# Editing a nanobody against a Paenibacillaceae O-methyltransferase

The surface this nanobody covers, on an O-methyltransferase from Paenibacillaceae, is mostly one face of a helix, where hydrophobic side chains lie among charged ones, together with a neighbouring strand. All structures and outcomes here come from computational prediction, not measurement.

Target: MNPIPNPHPMPLSRQLDLVFREIRDELSAVSSGTLFIHIRNNTIGKFGIRHLPIIPKNGKIIPDSSPGLSQRHQDAFRLMVIEALKHRRGWTHGEIQIDFRLKQNVLHASIVFESNYNLANLLHTGKT

Starting nanobody: EVQLQESGGGLVQAGGSLRLSCAASGRTSIIAVSGWFRQAPGKEREFVAEIIFYFGKTYYADSVKGRFTISRDNAKNTVYLQMNSLKPEDTAVYYCAAHGVFIFEYQYWGQGTQVTVSS

Here is the predicted structure of the unmutated complex.
Amino acid sequence: MNPIPNPHPMPLSRQLDLVFREIRDELSAVSSGTLFIHIRNNTIGKFGIRHLPIIPKNGKIIPDSSPGLSQRHQDAFRLMVIEALKHRRGWTHGEIQIDFRLKQNVLHASIVFESNYNLANLLHTGKT
Amino acid sequence: EVQLQESGGGLVQAGGSLRLSCAASGRTSIIAVSGWFRQAPGKEREFVAEIIFYFGKTYYADSVKGRFTISRDNAKNTVYLQMNSLKPEDTAVYYCAAHGVFIFEYQYWGQGTQVTVSS
């Protein structure tokens, strides 16, 4: 059962402030990965960083020591996500995924939208 | 596309102040970040300051912190660099630069304005 939506939800841009605050330290430790943000009815639910695959070599895992995203990179990244959300098209439930990579101290990103549907919700509205 | 034009450069005594202006024209709605760079003779161009429009967030090179202030007048599509407590080491050509949201390297550059700080 879904809870009753808050009739005056915090704007997504403000919710993204909380997201980026939560992942600040994690972003500062990585130079690439995927930020995923799950959205339902203009509310962010689950979010986080999907890390690149670890590929052991000769039975060992060698840590990546590359510098991560500075606060300047993270502010620019947050702006990109805010702007990307304006390009969301017609779905209320789904995910935005941003693949990011620092290359020569320049942040590069690509954006994927995924709309989600839940048949159980549709069947639920059809019952008395 | 986007054109940037600097103004406000000139000769000033050490300890003095100048305000540089960067007027943007053309497709200015695509600009999300503006900044100032400088290049002294025989040196590489170096970062001075930047402002992210949406957040009003500013960043400065260590060499200018506390002396320089970047600001924006959105109504005039103009970004300013207020330079106080100028030193001879601040002598350079100052360039305005800008980029959009989805590309994080500076794409648009002005022609530069000379700032000379005499001792």

Numbering runs sequentially along each chain, not by an antibody scheme. Every edit is in the nanobody, and each mutant is built on and compared with the incumbent, the best design so far.

## F55W/F102G

In CDR2, F55 rests on target R78, L79 and I82; in CDR3, F102 meets target M80, E83, A84 and I111. What happens when one ring grows and the other disappears?

Computed binding drops sharply, and no reliable pose emerges. Tryptophan may crowd its site, or glycine may leave a hydrophobic patch bare.

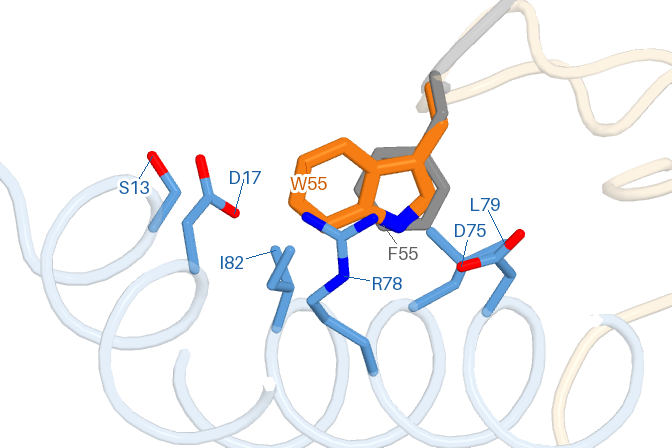
F55W overlaid on the earlier pose near target R78, L79 and I82, with the old side chain gray, the new one orange and target residues blue. Here and below, any dashes link polar atoms that lie close in one sampled model; the discussion ignores those that don't recur across predictions.

## F55L/F102H

Can leucine take over from F55 against target L79 and I82 while histidine replaces F102 beside target M80?

The mutant is predicted to bind far worse and cannot be placed with confidence. Leucine is smaller and histidine more polar, so either could weaken hydrophobic contact.

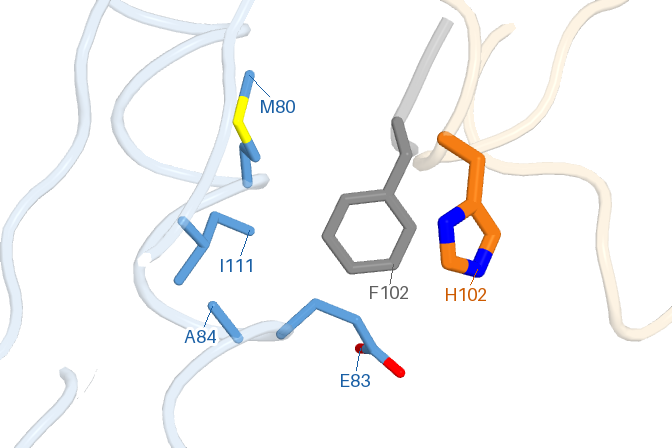
F102H overlaid on the earlier pose, with target M80, E83, A84 and I111.

## I52V/F102M/F104Y

I52 touches target D75, F102 covers M80, and F104, also in CDR3, contacts A76, M80 and L107. Are conservative swaps tolerated at all three?

This is expected to be a much weaker binder, with an uncertain pose. Burying tyrosine's hydroxyl could be costly, as could trimming I52 or losing the F102 ring.

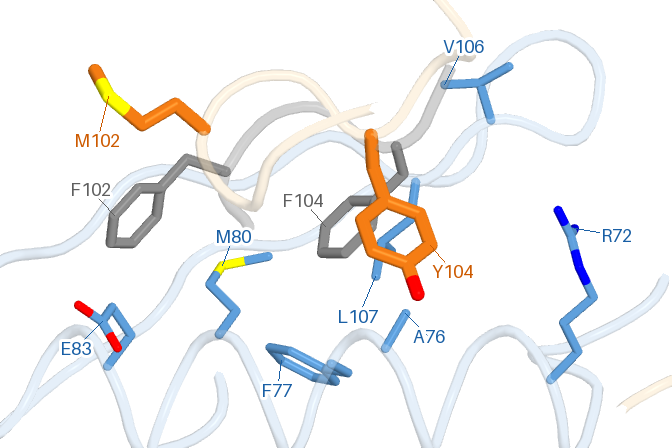
F104Y and F102M overlaid on the earlier pose, with target A76, M80, E83 and L107.

## Y54M/Y59P

In CDR2, Y54 lies against target L79 and I82. Y59 leans on target R72 and hydrogen-bonds to D75 and the Q71 backbone. How does the nanobody fare without these tyrosines?

The pair is predicted to diminish binding greatly, leaving no dependable pose. Proline cannot supply those hydrogen bonds and may distort the backbone, though methionine's share is unknown.

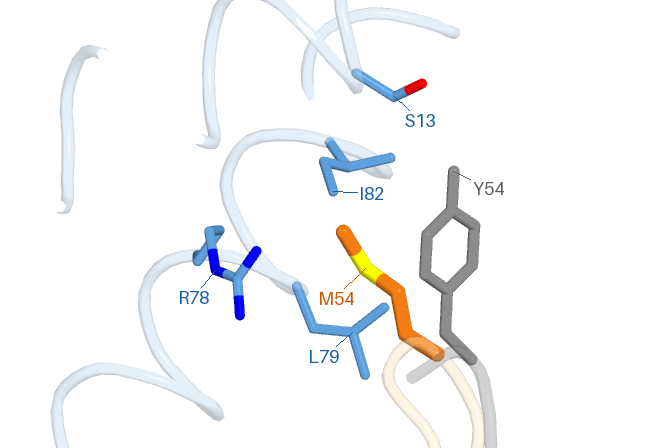
Y54M overlaid on the earlier pose, with target R78, L79 and I82.

## F55P/F102I/F104L

F55 sits on target L79 and I82, while F102 and F104 share target M80. Will nonaromatic hydrophobic residues do instead?

Computed binding falls steeply, and the placement is unreliable. Smaller side chains probably cover less of this surface, and proline may also strain CDR2.

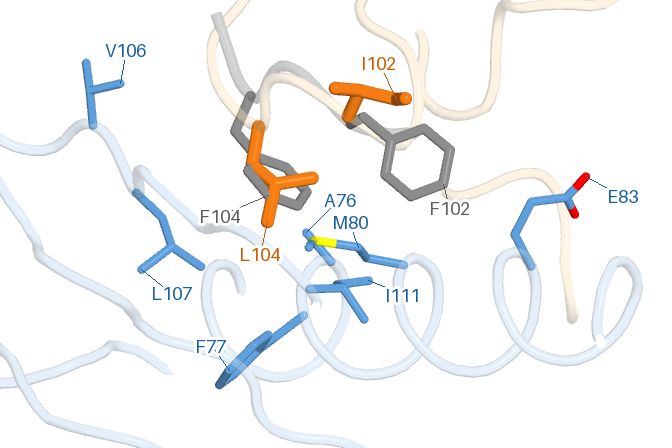
F104L and F102I, with target A76, M80, L107 and I111.

## A32P/I52V/F102Y

A32 in CDR1 grazes target L79, I52 meets D75, and F102 reaches M80 and A84. What comes of stiffening the first, shortening the second and adding a hydroxyl to the third?

These edits are expected to reduce affinity severely. With no trustworthy pose, the cause cannot be traced, and the starting design remains the incumbent.

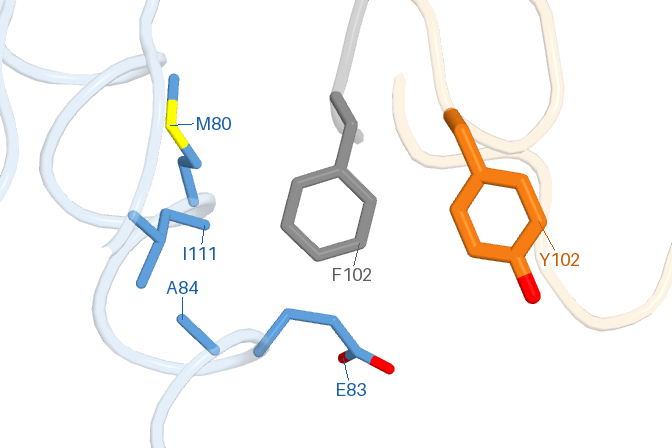
F102Y overlaid on the earlier pose, with target M80, E83, A84 and I111.

## H99R

H99 in CDR3 has no consistent contact with the target. Does a longer, positively charged side chain matter here?

H99R is predicted to boost binding greatly and is carried forward. R99 only brushes target A76, while framework residue F47 gains contact with target R72. So little new contact hardly explains the gain; arginine may help position CDR3.

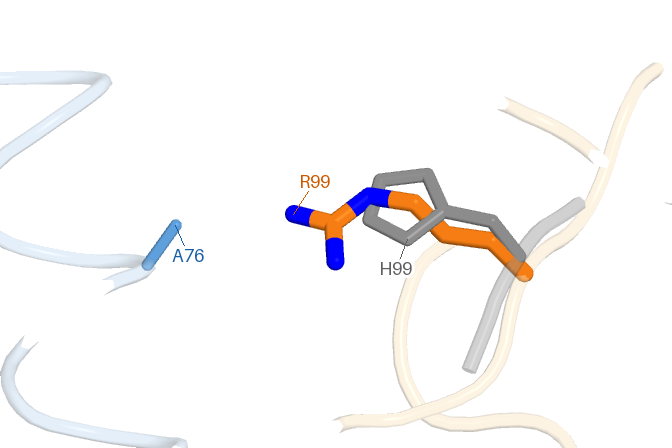
H99R beside target A76.

## V101S

V101 in CDR3 touches target L79, M80 and E83. What if it becomes small and polar?

Computed binding is essentially unchanged, so the incumbent stays. S101 keeps L79 and E83 but loses M80, and Y59 gives up a hydrogen bond to the target R72 backbone. Valine's extra hydrophobic contact appears dispensable.

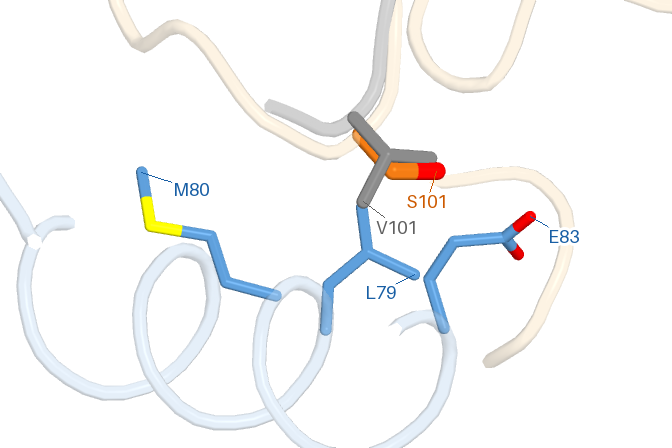
V101S with target L79, M80 and E83.

## Y59L

In the incumbent, Y59 lies against target Q71 and R72, hydrogen-bonding to their backbones and to D75. Can leucine stand in?

This mutant is expected to be a far weaker binder. L59 retains only R72 contact, and F102 loses target A84. Nanobody K57 now touches target D75 but sits near the like-charged R78. The missing hydrogen bonds are a likely cause.

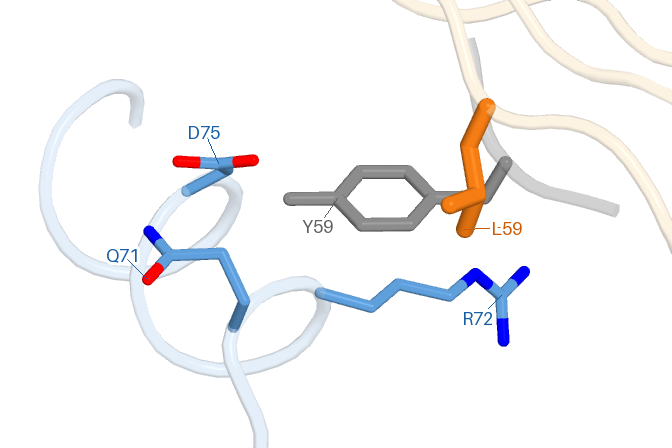
Y59L with target Q71, R72 and D75.

## S34M/Y54R/Y59N

S34 in CDR1 has no steady target contact, Y54 covers L79 and I82, and Y59 bonds to Q71, R72 and D75. What do methionine, arginine and asparagine bring?

Together they are predicted to bind better, giving a new incumbent. M34 stays off the target. R54 keeps L79 and I82, although target K86 puts a like charge nearby. N59 retains R72 contact and the D75 hydrogen bond, which may be why it is tolerated where leucine is not.

Elsewhere, I52 gains target L79, K57 gains D75, and V101 loses M80. No single edit can take the credit.

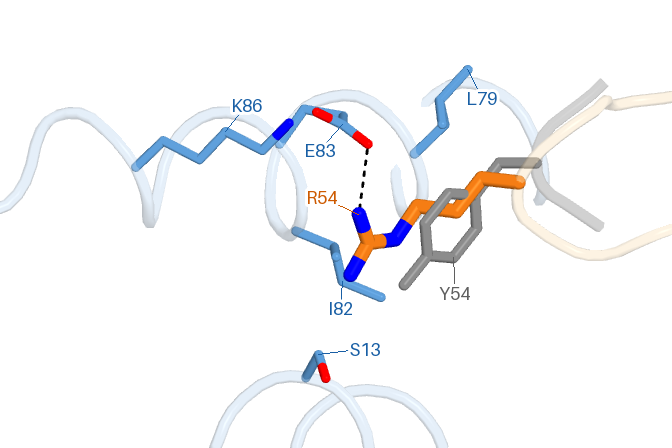
Y54R with target L79, I82, E83 and K86.

## G56D/V101S

G56 in CDR2 makes no lasting target contact, and V101 now touches L79 and E83. How do two polar replacements fare?

Computed binding goes up, and both edits are kept. D56 makes no steady contact, S101 keeps valine's partners, and in this design R54 forms a salt bridge with target E83. The neutral V101S result hints at an indirect role for D56, but the background has since changed.

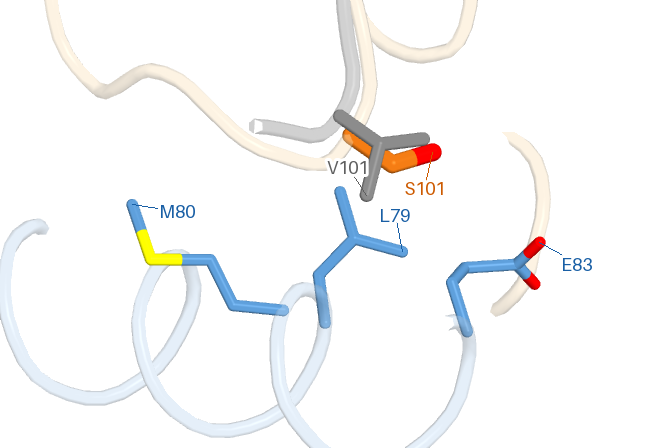
V101S with target L79, M80 and E83.

## V33I

V33 in CDR1 just reaches target L79. Is a little more bulk useful?

The edit is expected to reduce affinity. I33 does settle against L79, but F104 trades target R72, H73 and V106 for M80 and A109. The added bulk may push CDR3 out of position.

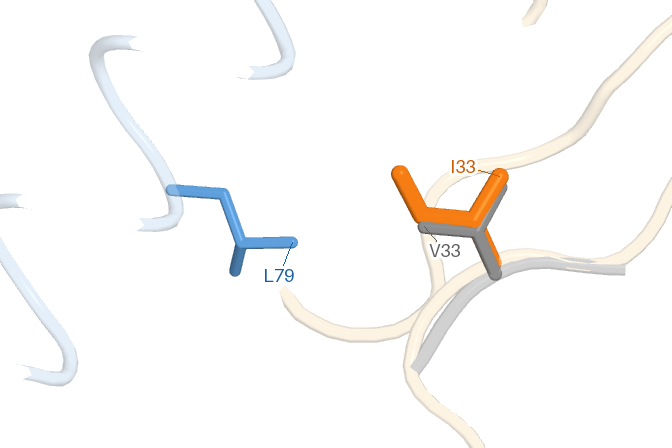
V33I beside target L79.

## F55L/D56G/F102R

F55 spans target R78, L79 and I82, D56 has no regular partner, and F102 covers M80, E83 and A84. What follows from leucine, glycine and arginine here?

The mutant is predicted to bind worse. L55 touches D75 and R78 but leaves L79 and I82. R102 exchanges the ring's contacts for a hydrogen bond to target H87, and R54 loses its salt bridge. One new polar link probably cannot repay these losses.

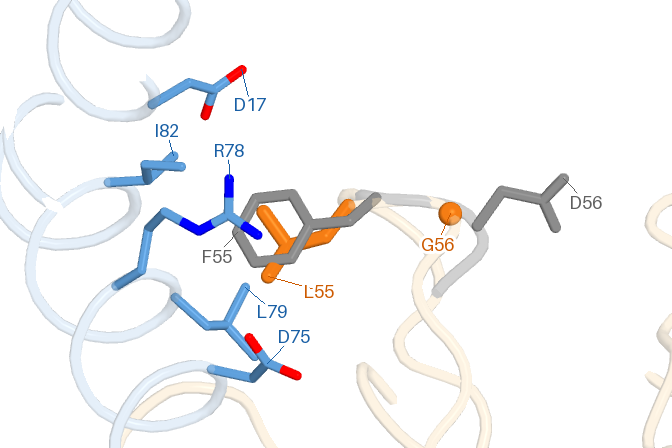
F55L and D56G, with target D75, R78, L79 and I82.

## R54K/S101V

R54 lies along target L79 and I82 and pairs with E83; S101 touches L79 and E83. Do lysine and valine serve as well?

Computed binding goes down. V101 adds M80, and K54 keeps the hydrophobic contacts but not the salt bridge. Lysine's shorter reach may matter, though valine could contribute too.

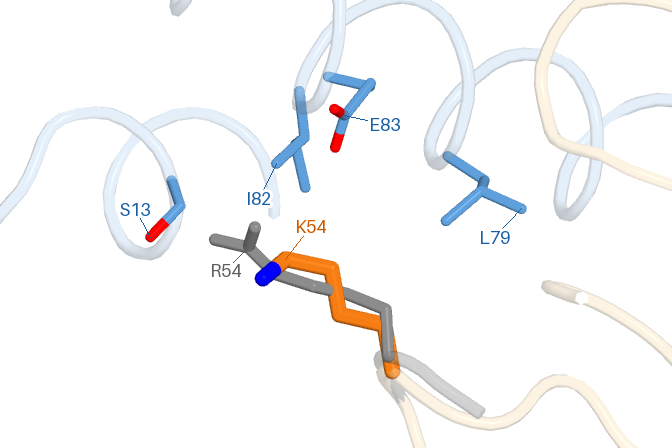
R54K with target L79, I82 and E83.

## F102M/F104P

F102 covers target M80, E83 and A84, while F104 nestles among R72, H73, A76, V106 and L107. How does CDR3 manage with methionine and proline?

The pair is predicted to diminish binding sharply. M102 loses A84, and P104 touches only M80. Proline likely cannot fill the space between helix and strand, and may reshape the loop.

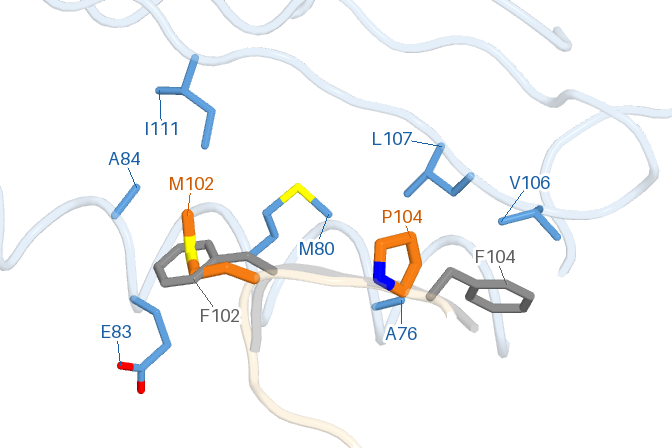
F102M and F104P, with target A76, M80, A84, V106 and L107.

## N59Y/S101V

N59 touches target R72 and hydrogen-bonds to D75, while S101 meets L79 and E83. What does restoring both original residues do?

The result is expected to be a much weaker binder. Y59 keeps the D75 bond and regains Q71, and V101 and F104 gain M80. However, R54 loses its E83 salt bridge, K57 leaves D75, and F104 leaves R72. The bulkier pair may disturb neighbours, outweighing its own added contacts.

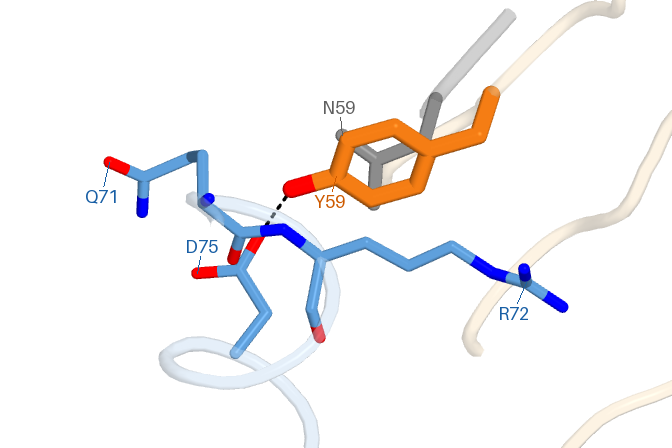
N59Y with target Q71, R72 and D75.

## The resulting nanobody

The best design carries S34M/Y54R/G56D/Y59N/H99R/V101S. It is predicted to bind far better than the start, with a confidently modelled interface.

Final nanobody: EVQLQESGGGLVQAGGSLRLSCAASGRTSIIAVMGWFRQAPGKEREFVAEIIFRFDKTNYADSVKGRFTISRDNAKNTVYLQMNSLKPEDTAVYYCAARGSFIFEYQYWGQGTQVTVSS

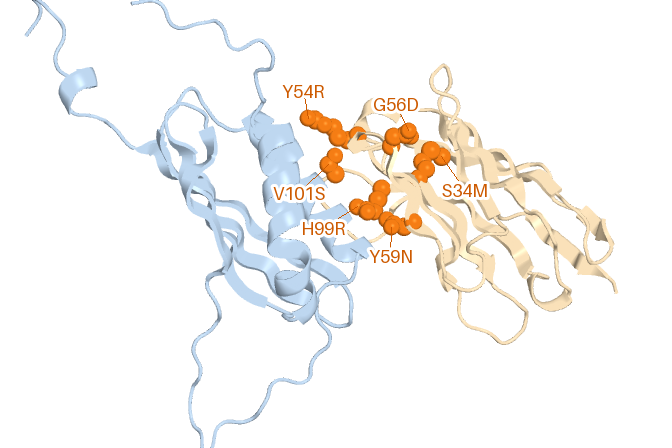
The final complex, target pale blue and nanobody pale orange, with changed side chains as orange spheres.

## What this target wants

The predictions favor phenylalanines at nanobody positions 55, 102 and 104: F55 on target R78, L79 and I82, F102 on M80, E83 and A84, and F104 between A76 and the strand at V106 and L107. Every mutant replacing one is predicted to bind worse, although none tests such a replacement alone.

Around these rings, the models favor complementary charges: nanobody E50 with target R72, K57 with D75, and R54 with E83. Position 59 appears to need a hydrogen-bond donor for D75, with compact asparagine favored alongside a small serine at 101. Arginine at 99 gives the clearest predicted gain from a single edit, despite little direct contact.

The predictions argue against leucine at 59, extra bulk at 33, and probably proline at the interface. Added contacts appear worthwhile only when the neighbouring residues keep theirs.